# Reviewing a minibinder against a DUF2505 protein

This site on a DUF2505 domain-containing protein from Algiphilus mixes exposed hydrophobic side chains with lysines, spread over a helix, neighbouring loops and short stretches of strand. The chemical problem is to cover the greasy surface without stranding those charges away from water. All structures and binding outcomes here are computed predictions, not measurements.

Target sequence: MKHSMQSRYPASKAVVLRMFADRAFHERKLTHMGIESFEVLEHSAEDGRFRIKVARDVPVNLPGLKKASGSSRVVHTEDWDLEAGTAAISAEPKGMPLEMWCDARIVDDGDDACVVHYDWEIKASVPVVGRKLEKFVASDMESRAADEVKAGCRFLDDYR

Starting binder, 63 residues: MEKMLVAFARKHGASGEVIERIKKLDTDHQEDLFALFLLTPWLGGLDQEEIEQHLAYIERRAQ

This is the structural model for those sequences.
Amino acid sequence: MKHSMQSRYPASKAVVLRMFADRAFHERKLTHMGIESFEVLEHSAEDGRFRIKVARDVPVNLPGLKKASGSSRVVHTEDWDLEAGTAAISAEPKGMPLEMWCDARIVDDGDDACVVHYDWEIKASVPVVGRKLEKFVASDMESRAADEVKAGCRFLDDYR
Amino acid sequence: MEKMLVAFARKHGASGEVIERIKKLDTDHQEDLFALFLLTPWLGGLDQEEIEQHLAYIERRAQ
């Protein structure tokens, strides 16, 4: 399943890239969002590339459940080409038959804003209901997008 | 679809009453329910209470 999302930031592409290319930002964002269990597994920043790999426990709210459903251990990787403003992103939910990857790009929207375009691909290797499972995963991602942008904006002024 | 969904629900402790409610759903809503069932165990397990909550959600959407 292909699923495209956009996130608008009230800062230029250059400012947002500086923020995304800072390990401390990734850790502070997770803490700000209430994600207390995470570990940076890999990190590098050299030759105009920024790469980070983080294992994190992400709370998941499934439709109809009254209590938080628990959390999923997700291994998240971002690999940015800082000159191009593009990235390869992956997410690996542990113990799930899901493959999730994304091509991201940042585009200026005037002098004081930019839009990050996320082109996700979600593949569930489950007979019969794979597309339904993919749709629920995409819906969950959409439901968190605003909170993730808000968390990013919380620290944005540090990179201006 | 129904045969697989009912077998899965029984394996996770669904009552006969819950099974009869599952069988009243059309195929499209049975597929939605099965997808939700498959997501829940990866988050810590699927029990009878969670089965009933997912079923109630799908039943509301089917109205």
């Amino acid at each position: 399943m292909k699923h495209s999302m956009q996130s608008r930031y009230p800062a230029s592409k250059a400012v947002v890239l500086r923020m995304f290319a800072d390990r401390a930002f990734h850790e502070r964002k997770l803490t700000h969002m209430g994600i207390e269990s995470f570990e940076v597994l890999e990190h590098s920043a050299e030759d105009g590339r920024f790469r980070i790999k983080v294992a994190r426990d992400v709370p998941v709210n499934l439709p109809g459940l009254k209590k938080a459903s628990g959390s999923s251990r997700v291994v998240h990787t971002e690999d940015w080409d800082l000159e191009a403003g593009t990235a390869a992103i992956s997410a690996e939910p542990k113990g799930m038959p899901l493959e999730m990857w994304c091509d991201a790009r940042i585009v200026d929207d005037g002098d004081d804003a930019c839009v990050v375009h996320y082109d996700w691909e979600i593949k569930a290797s489950v007979p019969v209901v794979g597309r339904k499972l993919e749709k629920f995963v995409a819906s969950d991602m959409e439901s968190r997008a605003a909170d993730e942008v808000k968390a990013g904006c919380r620290f944005l002024d540090d990179y201006r | 679809m129904e045969k697989m969904l009912v077998a899965f629900a029984r394996k996770h402790g669904a009552s006969g009453e819950v099974i009869e409610r599952i069988k009243k759903l059309d195929t499209d809503h049975q597929e939605d329910l099965f997808a939700l069932f498959l997501l829940t165990p990866w988050l810590g397990g699927l029990d009878q209470e969670e089965i009933e909550q997912h079923l109630a959600y799908i039943e509301r959407r089917a109205q």

The binder's third helix lies against the target helix bearing Lys132, Leu133 and Phe136, while its fourth follows the target loop from Leu62 to Lys66. Each candidate is made from, and compared with, the best design so far, called the incumbent.

## The acidic start of helix 3

The first candidate combines Asp28Gly, Glu31Leu and Asp32Ser. Both aspartates form salt bridges with target Lys132, and Glu31 rests against target Val129 and Lys132. Predicted affinity falls. No reliable pose emerges, but stripping three acids from around a lysine is a plausible cause.

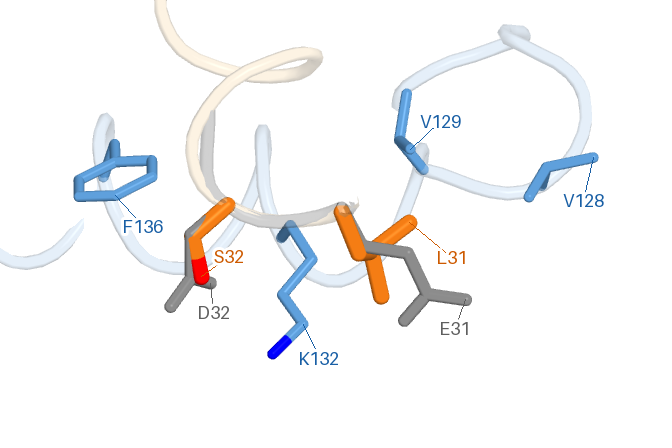
Glu31Leu and Asp32Ser are overlaid on the earlier pose near target Lys132 and Phe136, with old side chains gray, new ones orange and target residues blue. These views use one predicted model apiece and draw its polar contacts as dashes; the text follows the consensus of the predictions, so the two can differ.

## The end of helix 3 and the adjoining helix

Leu43Tyr changes a residue touching target Val60, Leu62 and Ser72. It comes with His54Tyr, whose histidine contacts target Leu62 and Leu65 and hydrogen-bonds to the Pro63 backbone. The modelled interaction gets stronger, and both are carried forward. Tyr43 has no stable contact, whereas Tyr54 covers target Leu62, Pro63 and Leu65, and binder Gln53 adds packing against target Lys66. The larger ring at 54 may supply the gain.

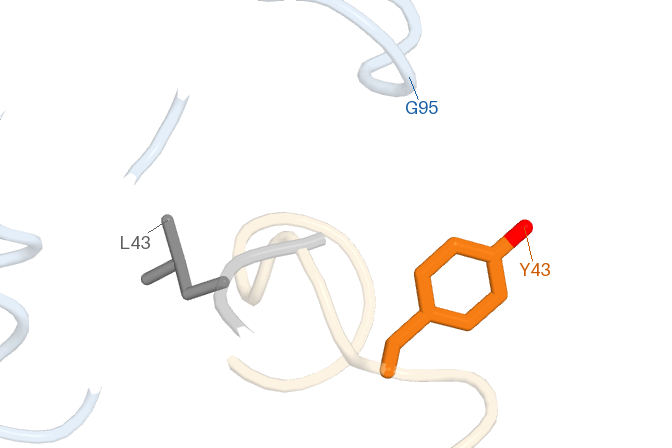
Leu43Tyr is shown near target Gly95, with the old binder overlaid on the new pose.

Next come Met4Glu, Tyr43Leu and Gln53Glu. Of the old residues, only Gln53 steadily engages the target, touching Leu65 and Lys66 and hydrogen-bonding to the latter's backbone. Predicted affinity falls sharply. The binder cannot be placed with confidence, so no contacts explain the loss.

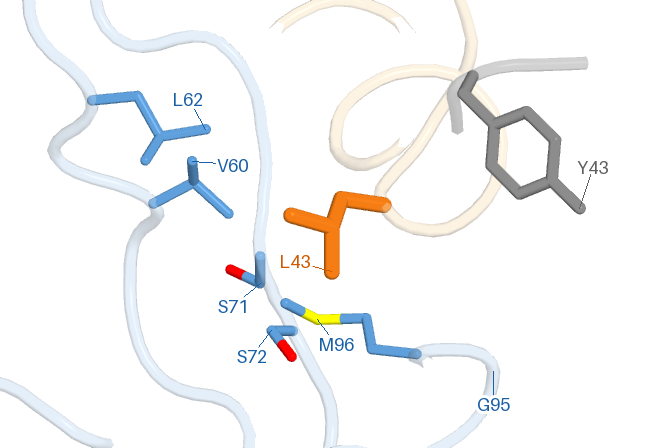
Tyr43Leu is overlaid on the earlier pose among target Val60, Leu62, Ser72 and Met96.

Tyr43Leu and Gln53Glu are then joined by Pro41Ala, at a position with no lasting target contact. The modelled interaction gets much stronger, making this the incumbent. Leu43 nestles among target Val60, Ser69, Ser72 and Met96, and Glu53 keeps the glutamine's contacts. Ala41 stays off the interface, but replacing proline restores a backbone NH and may regularise helix 3. The previous candidate also differs at position 4, so alanine cannot take sole credit.

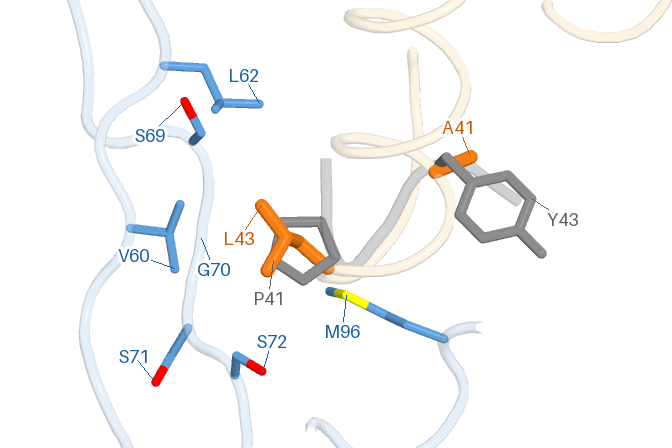
Tyr43Leu and Pro41Ala are shown with target Val60, Ser69, Ser72 and Met96, the old binder overlaid on the new pose.

## Around target Phe136 and the Leu65 loop

Asp32Ile replaces an acid that lies against target Phe136 and now bridges to both Lys132 and Lys135, while Glu50Tyr replaces one touching target Leu65. The pair is predicted to be strongly deleterious. No dependable pose results; lost salt bridges are a likely cost, though the tyrosine may contribute.

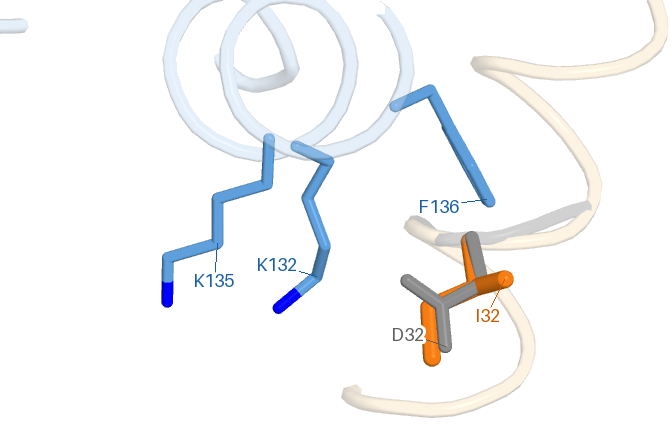
Asp32Ile is shown beside target Lys132, Lys135 and Phe136.

Another candidate carries Met4Glu, Tyr54His and Arg61Glu. Met4 grazes target Val128, Tyr54 lies on target Gly64 and Leu65, and Arg61 has no steady partner. Predicted affinity is essentially unchanged, and the incumbent stays. His54 touches target Leu65 and regains the Pro63 backbone hydrogen bond, while binder Leu43 adds target Leu62. The mutations could each be neutral or could offset one another.

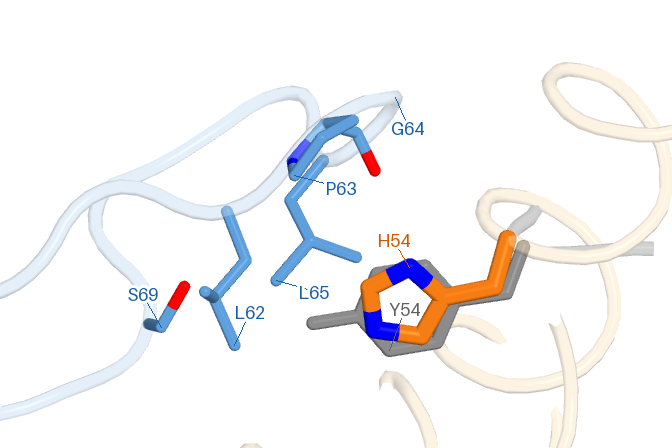
Tyr54His is shown against target Pro63, Gly64 and Leu65.

Glu50Asp and Glu53Asp shorten two acids that touch target Leu65, the second also engaging Lys66. The change is predicted to be neutral and is not kept. Packing persists, and binder Asp50 and Asp47 form salt bridges with target Lys67, but the hydrogen bond to the Lys66 backbone disappears. Gain and loss may cancel.

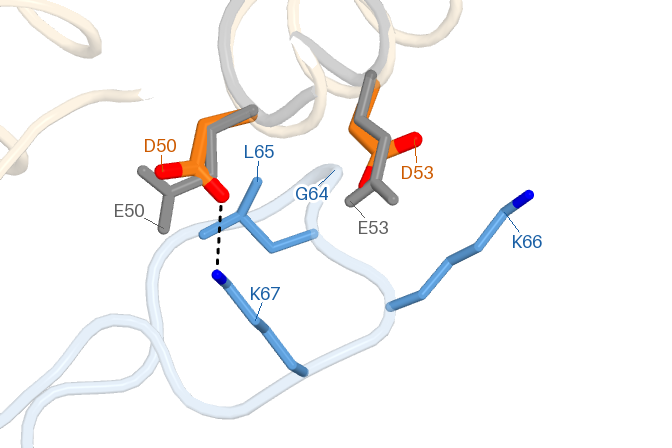
Glu53Asp and Glu50Asp are shown beside target Leu65, Lys66 and Lys67.

Glu17Asp, away from the interface in helix 2, accompanies Glu50Asp and Tyr54His, both at residues touching target Leu65. The modelled interaction gets weaker. Asp50 trades that contact for a salt bridge with target Lys67, and His54 again bonds to the target's Pro63 backbone. Thinner coverage of Leu65 may outweigh these polar gains.

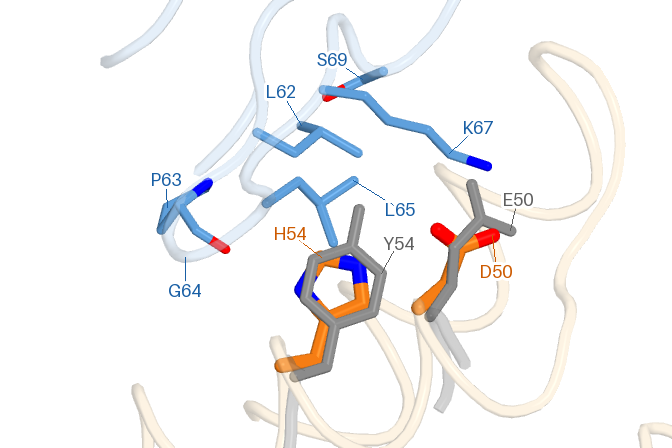
Tyr54His and Glu50Asp are shown with target Pro63, Leu65 and Lys67.

Leu36Trp enlarges a residue lying against target Pro63 and Phe136, and Glu50Tyr again alters a contact with target Leu65. Predicted affinity drops steeply, leaving no trustworthy pose. Tryptophan may be too bulky here, but Glu50Tyr is now common to two large losses and is equally suspect.

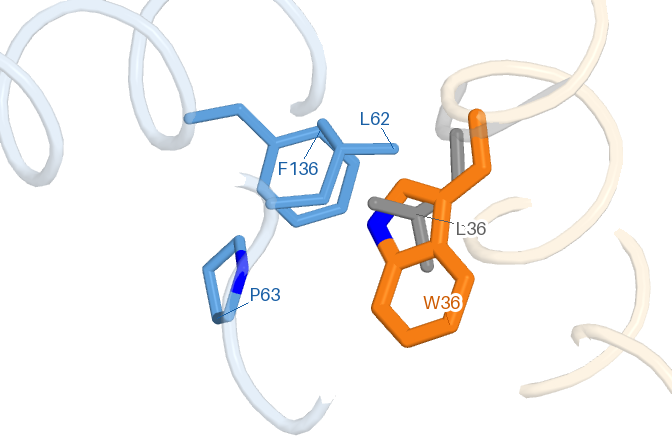
Leu36Trp is shown near target Leu62, Pro63 and Phe136.

Glu50Asp and Tyr54His next appear on their own, changing the two contacts with target Leu65. Together they are predicted to be deleterious. Asp50 only brushes that leucine, while His54 touches it and bonds to the Pro63 backbone. Glu17Asp is therefore not needed to explain the earlier loss.

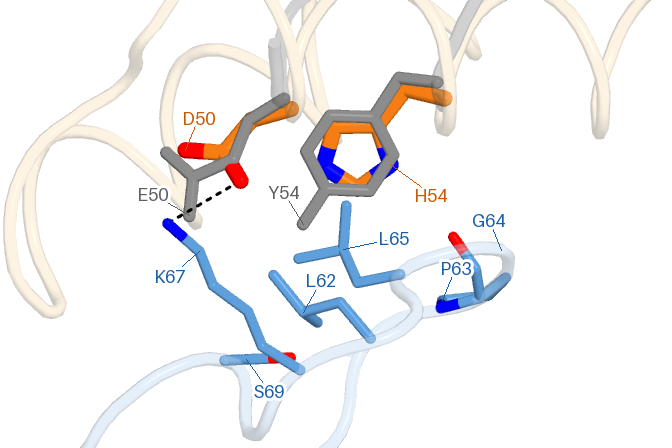
Tyr54His and Glu50Asp are shown along the target loop containing Pro63, Leu65 and Lys67.

Glu50Asp is then paired with Glu53Gln, where the glutamates touch target Leu65 and, for Glu53, Lys66. Predicted affinity holds level, and the incumbent remains. Asp50 keeps its packing and bridges to target Lys67, Gln53 preserves the backbone hydrogen bond, and binder Tyr54 adds target Pro63. Charge at 53 seems dispensable, and Asp50 appears tolerable while tyrosine occupies 54.

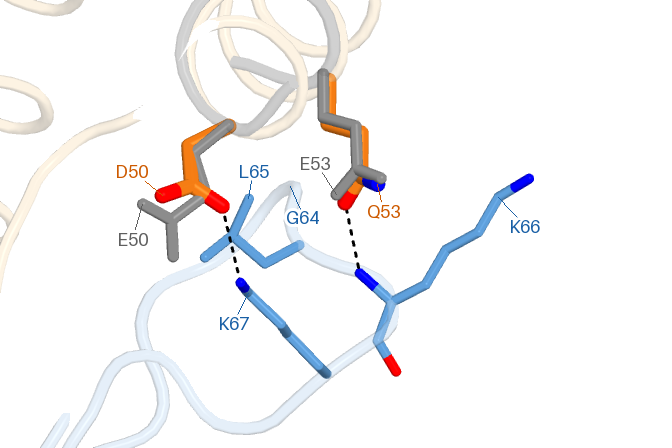
Glu53Gln and Glu50Asp are shown beside target Leu65, Lys66 and Lys67.

## The hydrophobic face of helix 3 and the periphery

Leu36Ile reshapes the contact with target Pro63 and Phe136, and Leu43Ala trims the side chain among target Val60, Ser69, Ser72 and Met96. The modelled interaction weakens. Of these target partners, Ile36 retains only Phe136 and Ala43 only Val60, and binder Glu53 loses its hydrogen bond. A new backbone hydrogen bond from Ala43 to target Ser71 apparently cannot repay the lost packing.

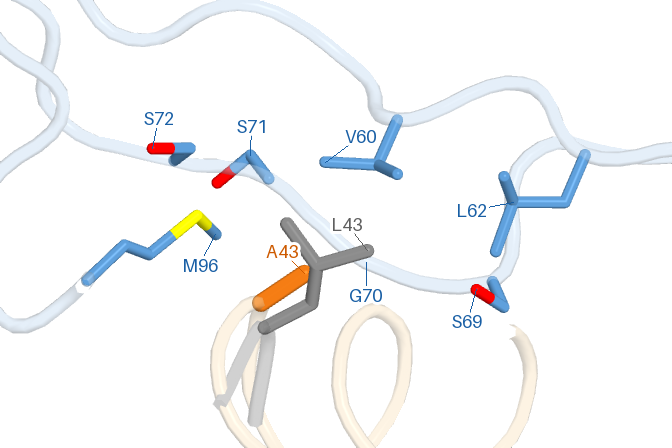
Leu43Ala is shown among target Val60, Ser71, Ser72 and Met96.

Met4Leu alters a glancing contact with target Val128, while Ala35Gly removes a methyl group set against target Lys132, Leu133 and Phe136. A large fall in predicted affinity follows, with no credible pose. Glycine could both leave a cavity and loosen the helix, although its effect is not isolated.

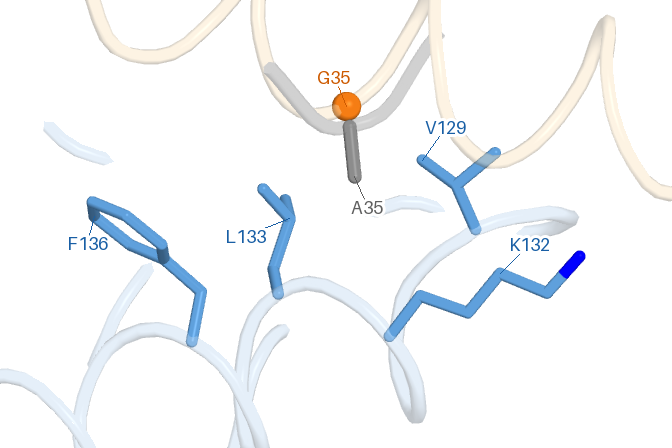
Ala35Gly is shown facing target Lys132, Leu133 and Phe136.

Met4Glu and Arg61Glu return as a pair, replacing the methionine that skims target Val128 and an arginine with no regular target contact. Predicted affinity rises, and this becomes the incumbent. Neither glutamate steadily touches the target, so contacts do not explain the gain; added negative charge may suit the lysine-rich site. The earlier neutral candidate with this pair differs only by Tyr54His, which argues for tyrosine at 54.

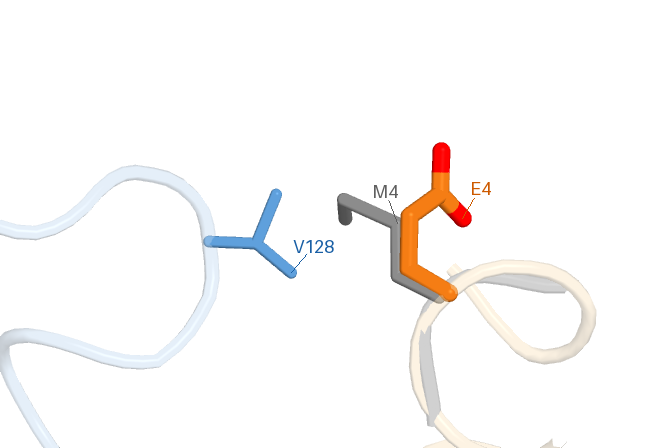
Met4Glu is shown near target Val128.

Leu39Ala shortens a side chain touching target Leu62, Leu133 and Phe136, and Tyr54Ser removes the ring on target Leu65. The modelled interaction gets far weaker. Ala39 reaches only target Leu62, and Ser54 scarcely meets Leu65. Binder Asp32 and Leu43 also lose target Phe136 and Met96, respectively. Despite some new contacts elsewhere, reduced hydrophobic burial is the likely cause.

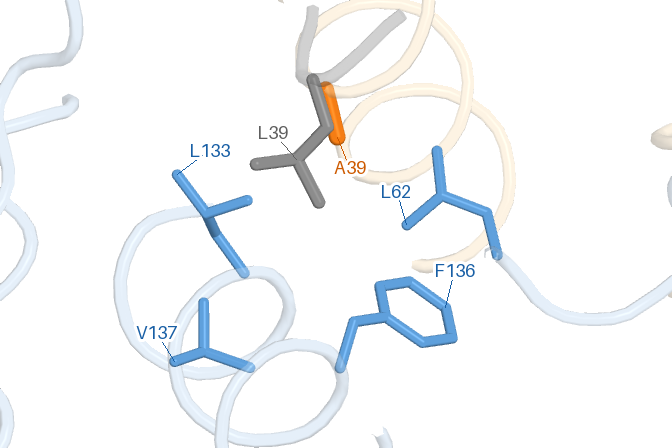
Leu39Ala is shown among target Leu62, Leu133, Phe136 and Val137.

Ala35Met and Leu39Met lengthen two residues that share target Leu133 and Phe136. This is predicted to be highly deleterious. Both methionines keep the old partners and Met39 adds target Met96, but binder Glu31 loses target Val129, and Asp32 loses target Phe136 and the Lys135 salt bridge. Extra bulk may lever the acidic end of helix 3 away.

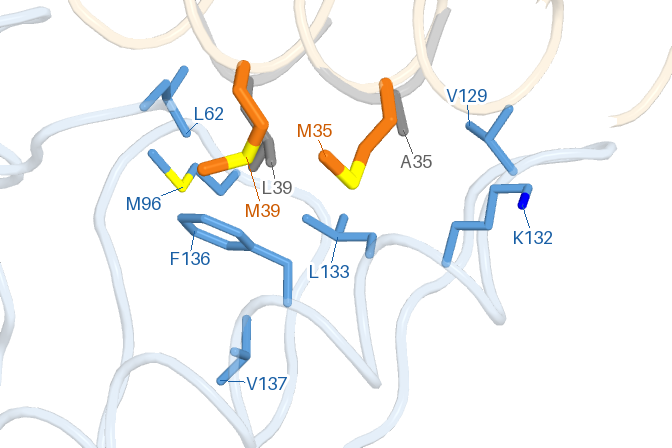
Leu39Met and Ala35Met are shown with target Met96, Lys132, Leu133 and Phe136.

Glu31Asp, Leu39Gln and Tyr57Phe arrive together. Glu31 touches target Val128, Val129 and Lys132, Leu39 meets target Leu62, Leu133 and Phe136, and Tyr57 covers target Pro63 and Gly64. Predicted affinity falls a long way, and the pose is uncertain. A polar amide in the hydrophobic centre is the likeliest cause, though the other mutations may share the blame.

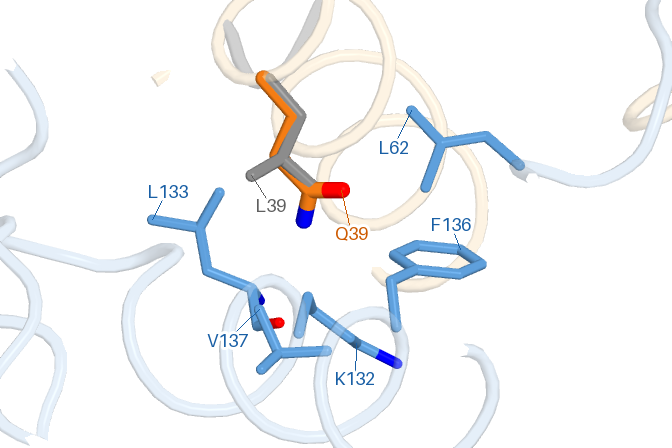
Leu39Gln is overlaid on the earlier pose near target Leu62, Leu133 and Phe136.

## The whole interface

The best design carries Met4Glu, Pro41Ala, Gln53Glu, His54Tyr and Arg61Glu. Its interface is confidently modelled, and its predicted affinity is far above that of the start.

Final sequence: MEKELVAFARKHGASGEVIERIKKLDTDHQEDLFALFLLTAWLGGLDQEEIEEYLAYIEREAQ

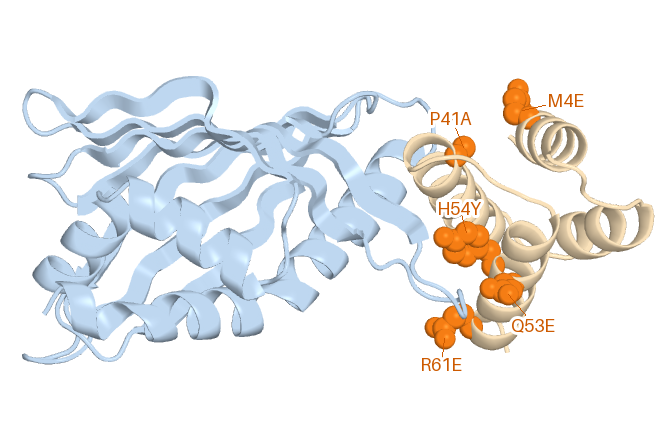
The final complex shows the target in pale blue and the binder in pale orange, with side chains that differ from the start as orange spheres.

The predictions favor a closely fitted hydrophobic face on binder helix 3: a small alanine at 35 and leucines at 36, 39 and 43. Binder Trp42, never varied, covers target Met96, Pro97 and Leu133. They also favor acids at binder positions 28, 31 and 32, near target Lys132 and Lys135. Along the target's Leu65 loop, the preference is for tyrosine at binder position 54, with latitude for either acid at 50 and for glutamate, glutamine or aspartate at 53. Away from the contacts, the favored design has alanine at 41 and glutamates at 4 and 61.

Because the mutations come in groups, the warnings are inferences. The predictions disfavor stripping the acidic patch, shrinking or enlarging the central hydrophobic residues, putting a polar group at 39, and placing tyrosine at 50.